Substitutions in a nanobody against an Aha1-like domain

The target was the Activator of Hsp90 ATPase homologue 1/2-like C-terminal domain-containing protein from Intrasporangiaceae: MSEQLTQVLGRIERDGDDPGALAIVFDRHYATSPEDLWQACTDPDRLARWFAPVAGDLRPGGEFAIHFDDGDVPRCRVVRCEPPHRLVWEWPIREAPTVVTVEVSADGEGSRLVLRHARLTDGQVAGYAAGWDTYVRALDAHVDGTPAPDWGITWSALHELYAAAAT

The starting binder was a 120-residue nanobody: QVQLQESGGGLVQAGGSLRLSCAASGSLINLLQEGWYRQAPGKQRELVAAISAGGDTNYANSVKGRFTISRDNAANTVYLQMNSLKPEDTAVYYCNVRKFTMALGDVDYWGQGTQVTVSS

Predicted complex (target, then binder):
């Protein structure tokens, strides 16, 4: 278990336009078709299996809620949806706007996900990087039909790695 | 949500000892830190002792060598052993849990507090 978690899957980078803002980026291969990966990232029934239950209006300009396990329910807004390859949504975190970009494309016999969570602060990046890293591993399990990793154990190990890299 | 219940406070003579307990209920997934703070009348709440999820401890200078924080992960309980108590230690002691949430980032949870009174 811990040997699989000696390496992070994402990277932290500057959010180009704002020197105080950071972004978390994942660029991942998935052993499924681009069409299936797009469905996994956009269909509420699929999202509930590897990410979180979502409810609301998922069309451009629509507002939706994400039902994380701890009872907190952020209200997000779809900025852009260009099926079958690009979704952009806003996620206010403590009233500060952050932005998630999801891009799906073909990659050899499988598919590629580029996920970017931008407009984060220095204090936010280790926790959110560990969270997304855990989710993208759960997505791998979801598309493979295997059990998802234990969230708490996985997040805690990854958080240590991301926090150490940030110092 | 996390709910915290302190116990073990009370009246003690200077030089005595008390052991505070903080039992946590609810989810401690993504725990970052647990700790004890105190607030005396007319003063700001101050950190007394903290223990990180990785086990690293941090103490206020005024309590080093006298107070010890510890954690029982199986019981979801944090303790503060307070030895060589002084009247200056008189305060309401609050348990704190800090964890990460996807919705809000780092979040602090607080207990209701337990009174510690050290008589001279």
């Amino acid at each position: 278990m811990s040997e699989q978690l000696t390496q992070v899957l994402g990277r932290i980078e500057r959010d180009g336009d704002d020197p105080g803002a950071l972004a978390i980026v994942f660029d991942r291969h998935y052993a499924t078709s681009p069409e299936d990966l797009w469905q996994a990232c956009t269909d509420p029934d699929r999202l509930a299996r590897w990410f979180a239950p979502v409810a609301g209006d998922l069309r451009p300009g629509g507002e939706f809620a994400i039902h994380f396990d701890d009872g907190d329910v952020p209200r997000c807004r779809v900025v852009r949806c260009e099926p079958p390859h690009r979704l952009v949504w806003e996620w206010p975190i403590r009233e500060a706007p952050t932005v998630v970009t999801v891009e799906v494309s073909a990659d050899g016999e499988g598919s590629r996900l580029v996920l970017r969570h931008a407009r984060l602060t220095d204090g936010q990046v280790a926790g959110y990087a560990a969270g997304w890293d855990t989710y993208v591993r759960a997505l791998d399990a979801h598309v493979d039909g295997t059990p998802a990793p234990d969230w708490g154990i996985t997040w805690s190990a990854l958080h240590e790695l991301y926090a150490a890299a940030a110092t | 949500q996390v709910q915290l219940q302190e116990s073990g406070g009370g009246l003690v003579q200077a030089g005595g000892s008390l052991r505070l307990s903080c039992a946590a209920s609810g989810s401690l997934i993504n725990l970052l830190q647990e700790g004890w703070y105190r607030q005396a009348p007319g003063k700001q709440r101050e950190l007394v002792a903290a223990i990180s999820a990785g086990g690293d401890t941090n103490y206020a200078n005024s309590v080093k060598g006298r107070f010890t924080i510890s954690r029982d992960n199986a019981a979801n309980t944090v303790y503060l052993q307070m030895n060589s108590l002084k009247p200056e230690d008189t305060a309401v002691y609050y348990c704190n849990v800090r964890k990460f949430t996807m919705a809000l980032g780092d979040v602090d949870y607080w207990g209701q507090g337990t009174q510690v009174t050290v008589s001279s």

The target site comprised helical residues, including G127, Y128, G131, Y135, W151, W155 and H159, strand residues W91 and I93, and loop residues F68, D70, G71, D72, P74 and R94. The binder engaged it mainly through CDR3, with help from CDR1, and is numbered sequentially rather than by an antibody scheme. All structures and binding effects were computed, not measured, and may be mistaken. Each candidate was built on and compared with the reference, the best design up to that point. Substitutions always refer to the binder.

The first candidate carried L31S+A103L. L31 in CDR1 had no steady target contact, while A103 in CDR3 lay against target D72 and P74. The pair left a weaker predicted binder. S31 remained unengaged, and L103 touched target G71, D72 and V73 but not P74. The larger side chain may have fitted this loop less well, although either substitution could have been responsible.

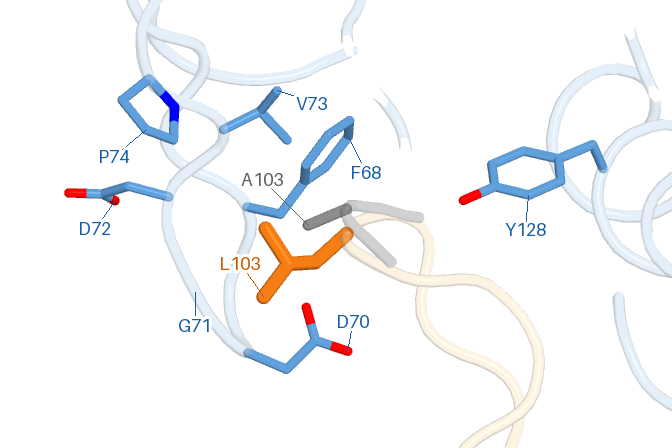
A103L beside target G71, D72, V73 and P74, with the old side chain gray, the new one orange and target residues blue. Only one of the repeated predictions is pictured each time, with dashes for its possible hydrogen bonds; some don't hold up in repeat predictions, and the text doesn't count them.

L32M+F100M changed two residues that rested on target W155, with F100 also contacting target G127 and Y128. The substitutions sharply reduced predicted binding. No reliable bound arrangement emerged, possibly because flexible methionines replaced more rigid shapes on an aromatic surface.

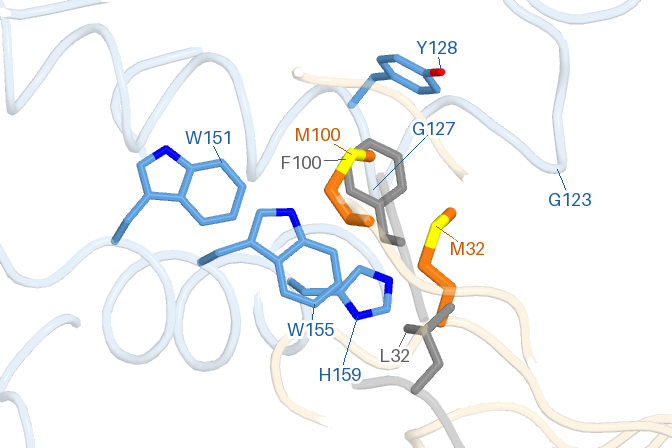
L32M+F100M near target G127, Y128, W155 and H159.

In L32I+V107R, the original leucine contacted target W155 and the CDR3 valine only grazed target R94. The modelled hold was neither tighter nor looser. I32 lay against target H159 instead, and R107 formed a salt bridge with target D72. An exposed ion pair may yield little because it competes with water.

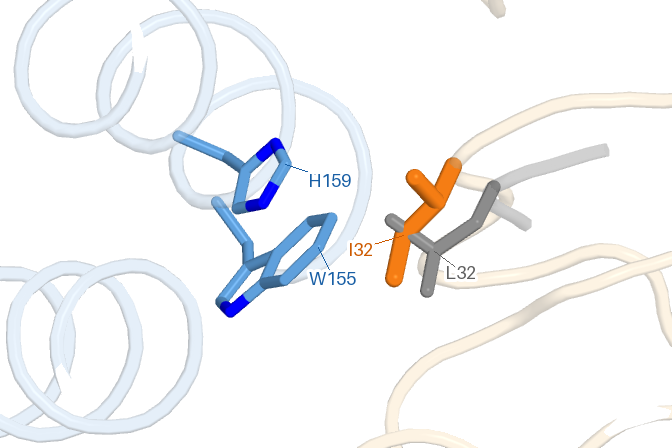
L32I beside target W155 and H159.

N30Y+G105E replaced a CDR1 asparagine touching target W155 and a CDR3 glycine whose backbone hydrogen-bonded to target Y128. The result was predicted to be a much weaker binder. It could not be placed with confidence, and added bulk at either position might have been the cause.

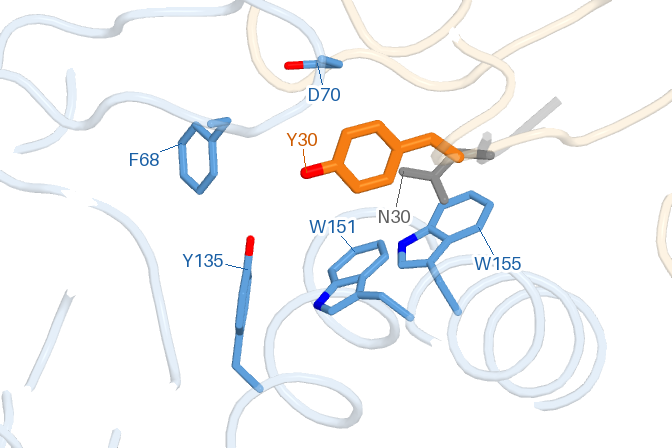
N30Y near target D70, W151 and W155.

A103L+D106V altered the alanine against target D72 and P74 and an aspartate with a backbone hydrogen bond to target R94. Predicted binding was essentially unaltered. V106 kept that bond, which evidently did not need the acidic side chain. L103 kept both contacts and, like binder M102, gained a backbone hydrogen bond to target D72. Binder I29 reached target D70, but M102 lost packing against target Y128 and G131, and T101 lost D70, so gains and losses may have cancelled.

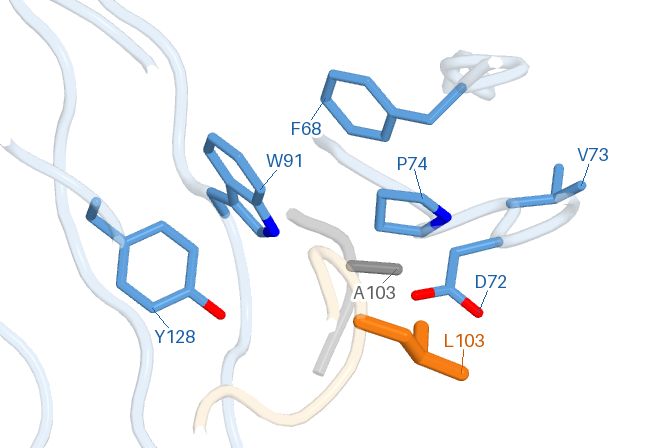
A103L near target D72, V73 and P74.

N30R lengthened the side chain beside target W155 and added a positive charge. The computed grip stayed about the same. R30 formed salt bridges with target D69 and D70 and lay against W151 and W155. The cost of desolvating and immobilizing arginine may have offset these additions.

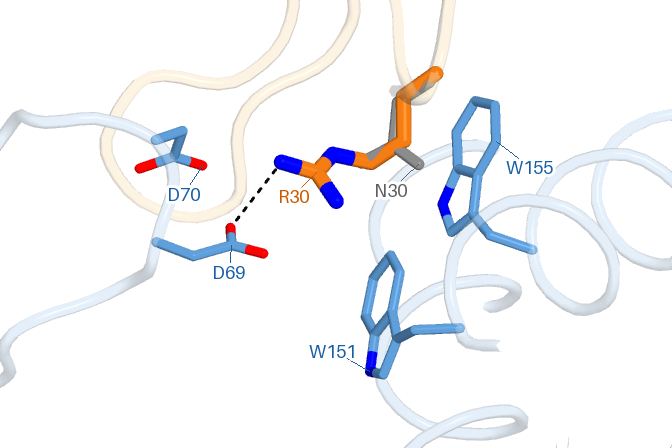
N30R with target D69, D70, W151 and W155.

N30S shortened the same asparagine next to target W155. It gave a stronger predicted binder and became the reference. S30 still touched W155, so the contacts did not explain the gain. A small polar residue may have sat more easily between the loop and the tryptophan.

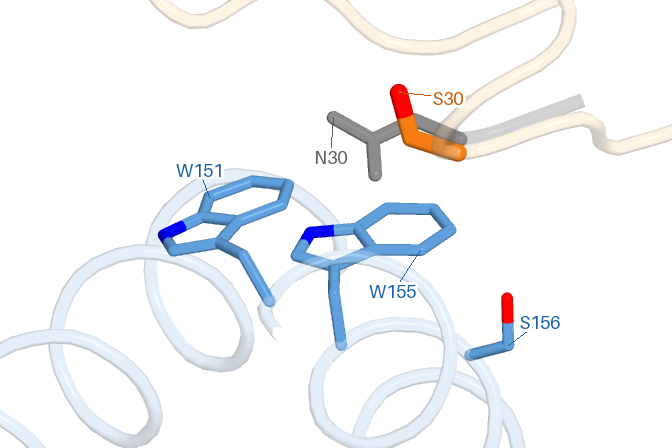
N30S near target W151, W155 and S156.

F100G+D106S removed the ring lying on target G127, Y128 and W155 and changed the residue backbone-bonded to target R94. Modelled binding fell steeply, and no dependable complex was obtained. Because position 106 had accepted valine, loss of the ring was the likelier cause.

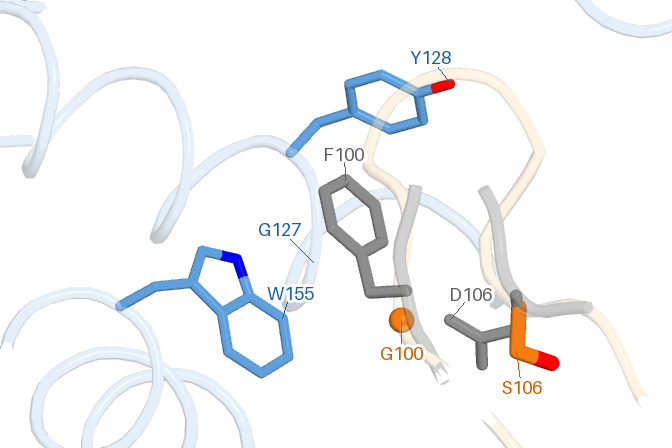
F100G+D106S overlaid on the reference pose, with target G127, Y128 and W155.

I29L+L31F changed two CDR1 residues, of which I29 contacted target W151 and L31 brushed target W155. The predicted hold was looser. L29 made a backbone hydrogen bond to target S156 in place of the W151 contact, and F31 found no steady partner. The exchange suggested a less favorable seating of CDR1.

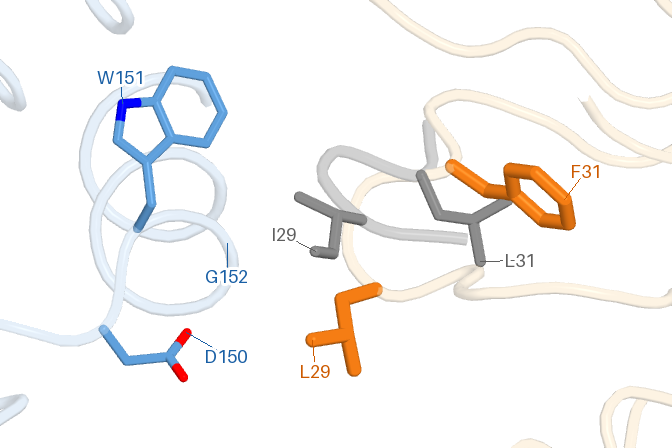
I29L+L31F near target D150, W151 and G152.

L31I+T101V replaced the leucine marginally touching target W155 and the CDR3 threonine against target D70. The pair produced a stronger binder in the model and was carried forward with N30S as the reference. I31 had no steady contact, and V101 stayed on D70. Elsewhere, binder Q1 in the framework gained a backbone hydrogen bond to target D70, and binder I29 gained contact with target G152. A subtle adjustment of the loops was plausible, but neither substitution could be credited alone.

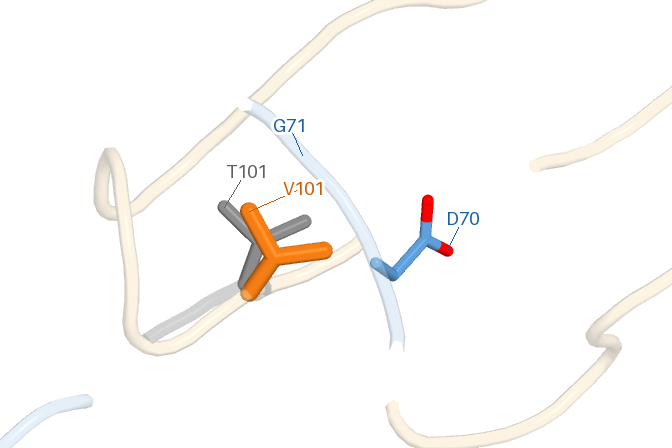
T101V beside target D70 and G71.

F100W enlarged the aromatic residue on target G127, Y128 and W155. This reduced predicted binding. W100 kept those contacts and added target G131 and W151, while binder M102 gained target W132. However, binder I29 and M102 both lost target W151, and binder L32 lost target H159. The larger ring probably displaced its neighbors.

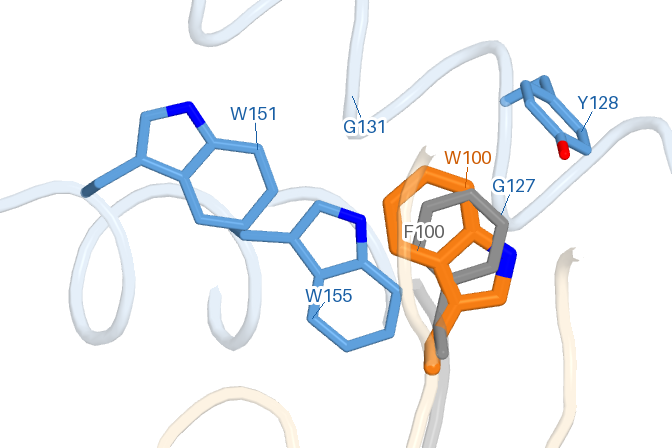
F100W among target G127, Y128, G131, W151 and W155.

S30L+K99M replaced the serine on target W155 and a CDR3 lysine that formed a salt bridge with target D70. The computed hold was far looser. L30 touched target W151 and W155, but M99 made no steady contact. Binder Q1 lost its bond to D70, and binder I29 lost target W151 and G152. Removal of the charge pair, crowding at position 30, or both could have accounted for the decline.

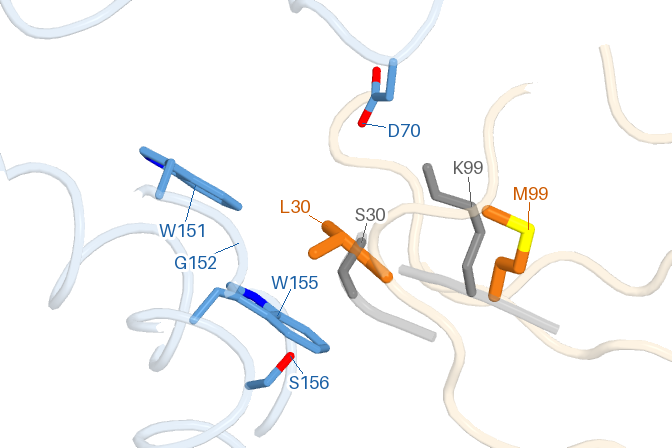
S30L+K99M near target D70, W151, G152 and W155.

L32V trimmed a side chain that now spanned target W155 and H159. It left a roughly equal predicted binder. V32 retained only H159, and the contacts of binder Q1 with target D70 and binder I29 with target G152 disappeared. None of the lost contacts therefore seemed essential.

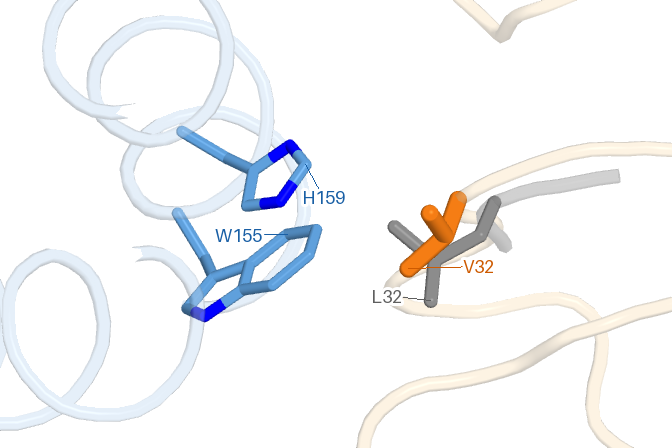
L32V beside target W155 and H159.

F100L put an aliphatic side chain in place of the ring against target G127, Y128 and W155. Predicted binding dropped greatly, with no confident placement of the binder. Hydrophobicity alone appeared insufficient. Taken with F100W, this suggested that the surface suited a flat ring of phenylalanine's size, able to lie close over a glycine among aromatic residues.

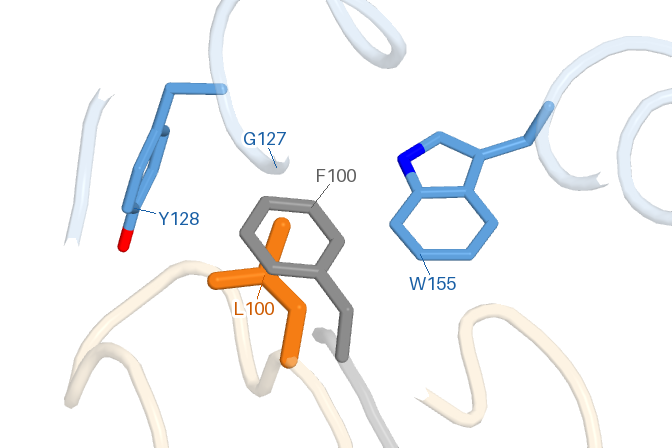
F100L near target G127, Y128 and W155.

S30E+G105F enlarged the serine at target W155 and the glycine backbone-bonded to target Y128. The modelled grip loosened greatly. E30 contacted target W151, G152 and W155 and made a backbone hydrogen bond to S156. F105 kept its bond and packed against target G123, Q124 and Y128. Binder M102 gained a backbone bond to target D70, and binder D106 a salt bridge with target R94. Yet binder K99 and Q1 lost their links to D70, and binder I29 lost W151. The new contacts apparently did not compensate for disturbing the existing ones.

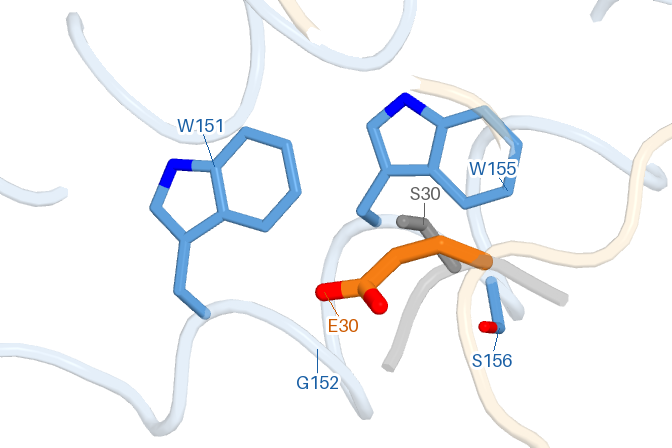
S30E near target W151, G152, W155 and S156.

I29Q+S30D changed the isoleucine against target W151 and G152 and the serine against target W155. This made a weaker predicted binder. Q29 only skimmed W151, while D30 hydrogen-bonded to it and still touched W155. Lost nonpolar packing, or a negative charge near the target's acidic loop, may have outweighed the new bond.

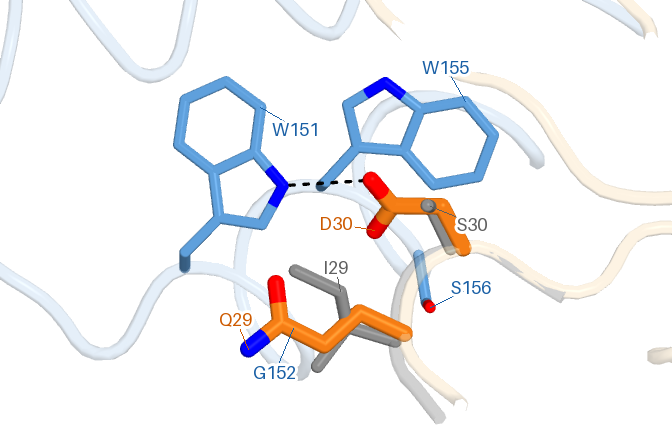
I29Q+S30D near target W151, G152, W155 and S156.

F100V+M102L replaced the ring on target G127, Y128 and W155 and the methionine nestled among target F68, W91, Y128, G131, Y135 and W151, which also made a backbone hydrogen bond to Y128. Computed binding was severely reduced, and no convincing bound structure resulted. Loss of the ring could have sufficed, as with F100L, so the effect of M102L remained unresolved.

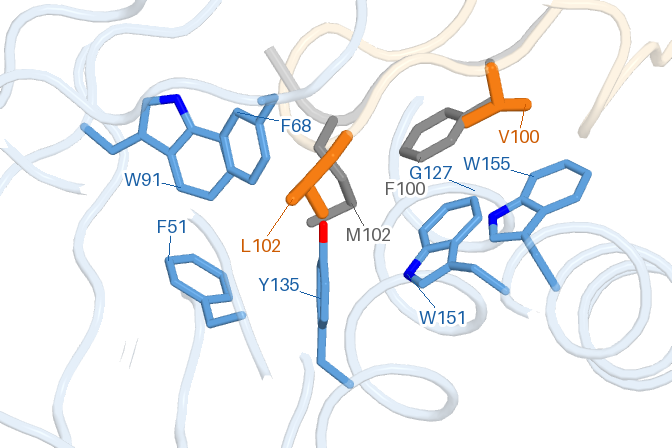
F100V+M102L overlaid on the reference pose, with target F68, W91, G127, Y135, W151 and W155.

The best design carried N30S+L31I+T101V, had a confidently modelled interface and was predicted to bind better than the starting nanobody: QVQLQESGGGLVQAGGSLRLSCAASGSLISILQEGWYRQAPGKQRELVAAISAGGDTNYANSVKGRFTISRDNAANTVYLQMNSLKPEDTAVYYCNVRKFVMALGDVDYWGQGTQVTVSS

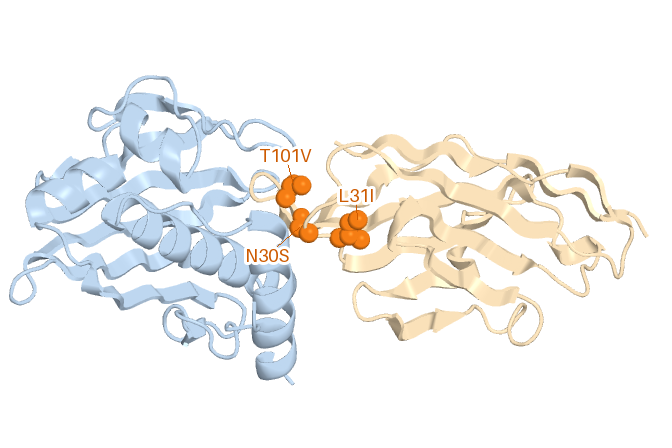
The final complex, with the target pale blue, the binder pale orange and side chains that differ from the start as orange spheres.

Overall, the predictions favored an interface centered on CDR3. Binder position 100 needed phenylalanine against target G127, Y128 and W155, since both leucine and tryptophan did worse. Flexible, nonpolar M102 filled the adjoining aromatic pocket, although it was never varied alone. Positively charged K99 paired with target D70, and the backbones of binder L104, G105 and D106 bonded to target R94 and Y128. In CDR1, the predictions favored small, polar serine at 30 and nonpolar isoleucine at 29 against the target's tryptophans, with a branched aliphatic residue at 32. I31 and V101 were favored as a pair.

The predictions argued against resizing the ring at 100 and, less certainly because the changes were paired, against removing the charge at 99, replacing G105 or substituting I29. Extra salt bridges and larger side chains often added contacts without improving predicted binding.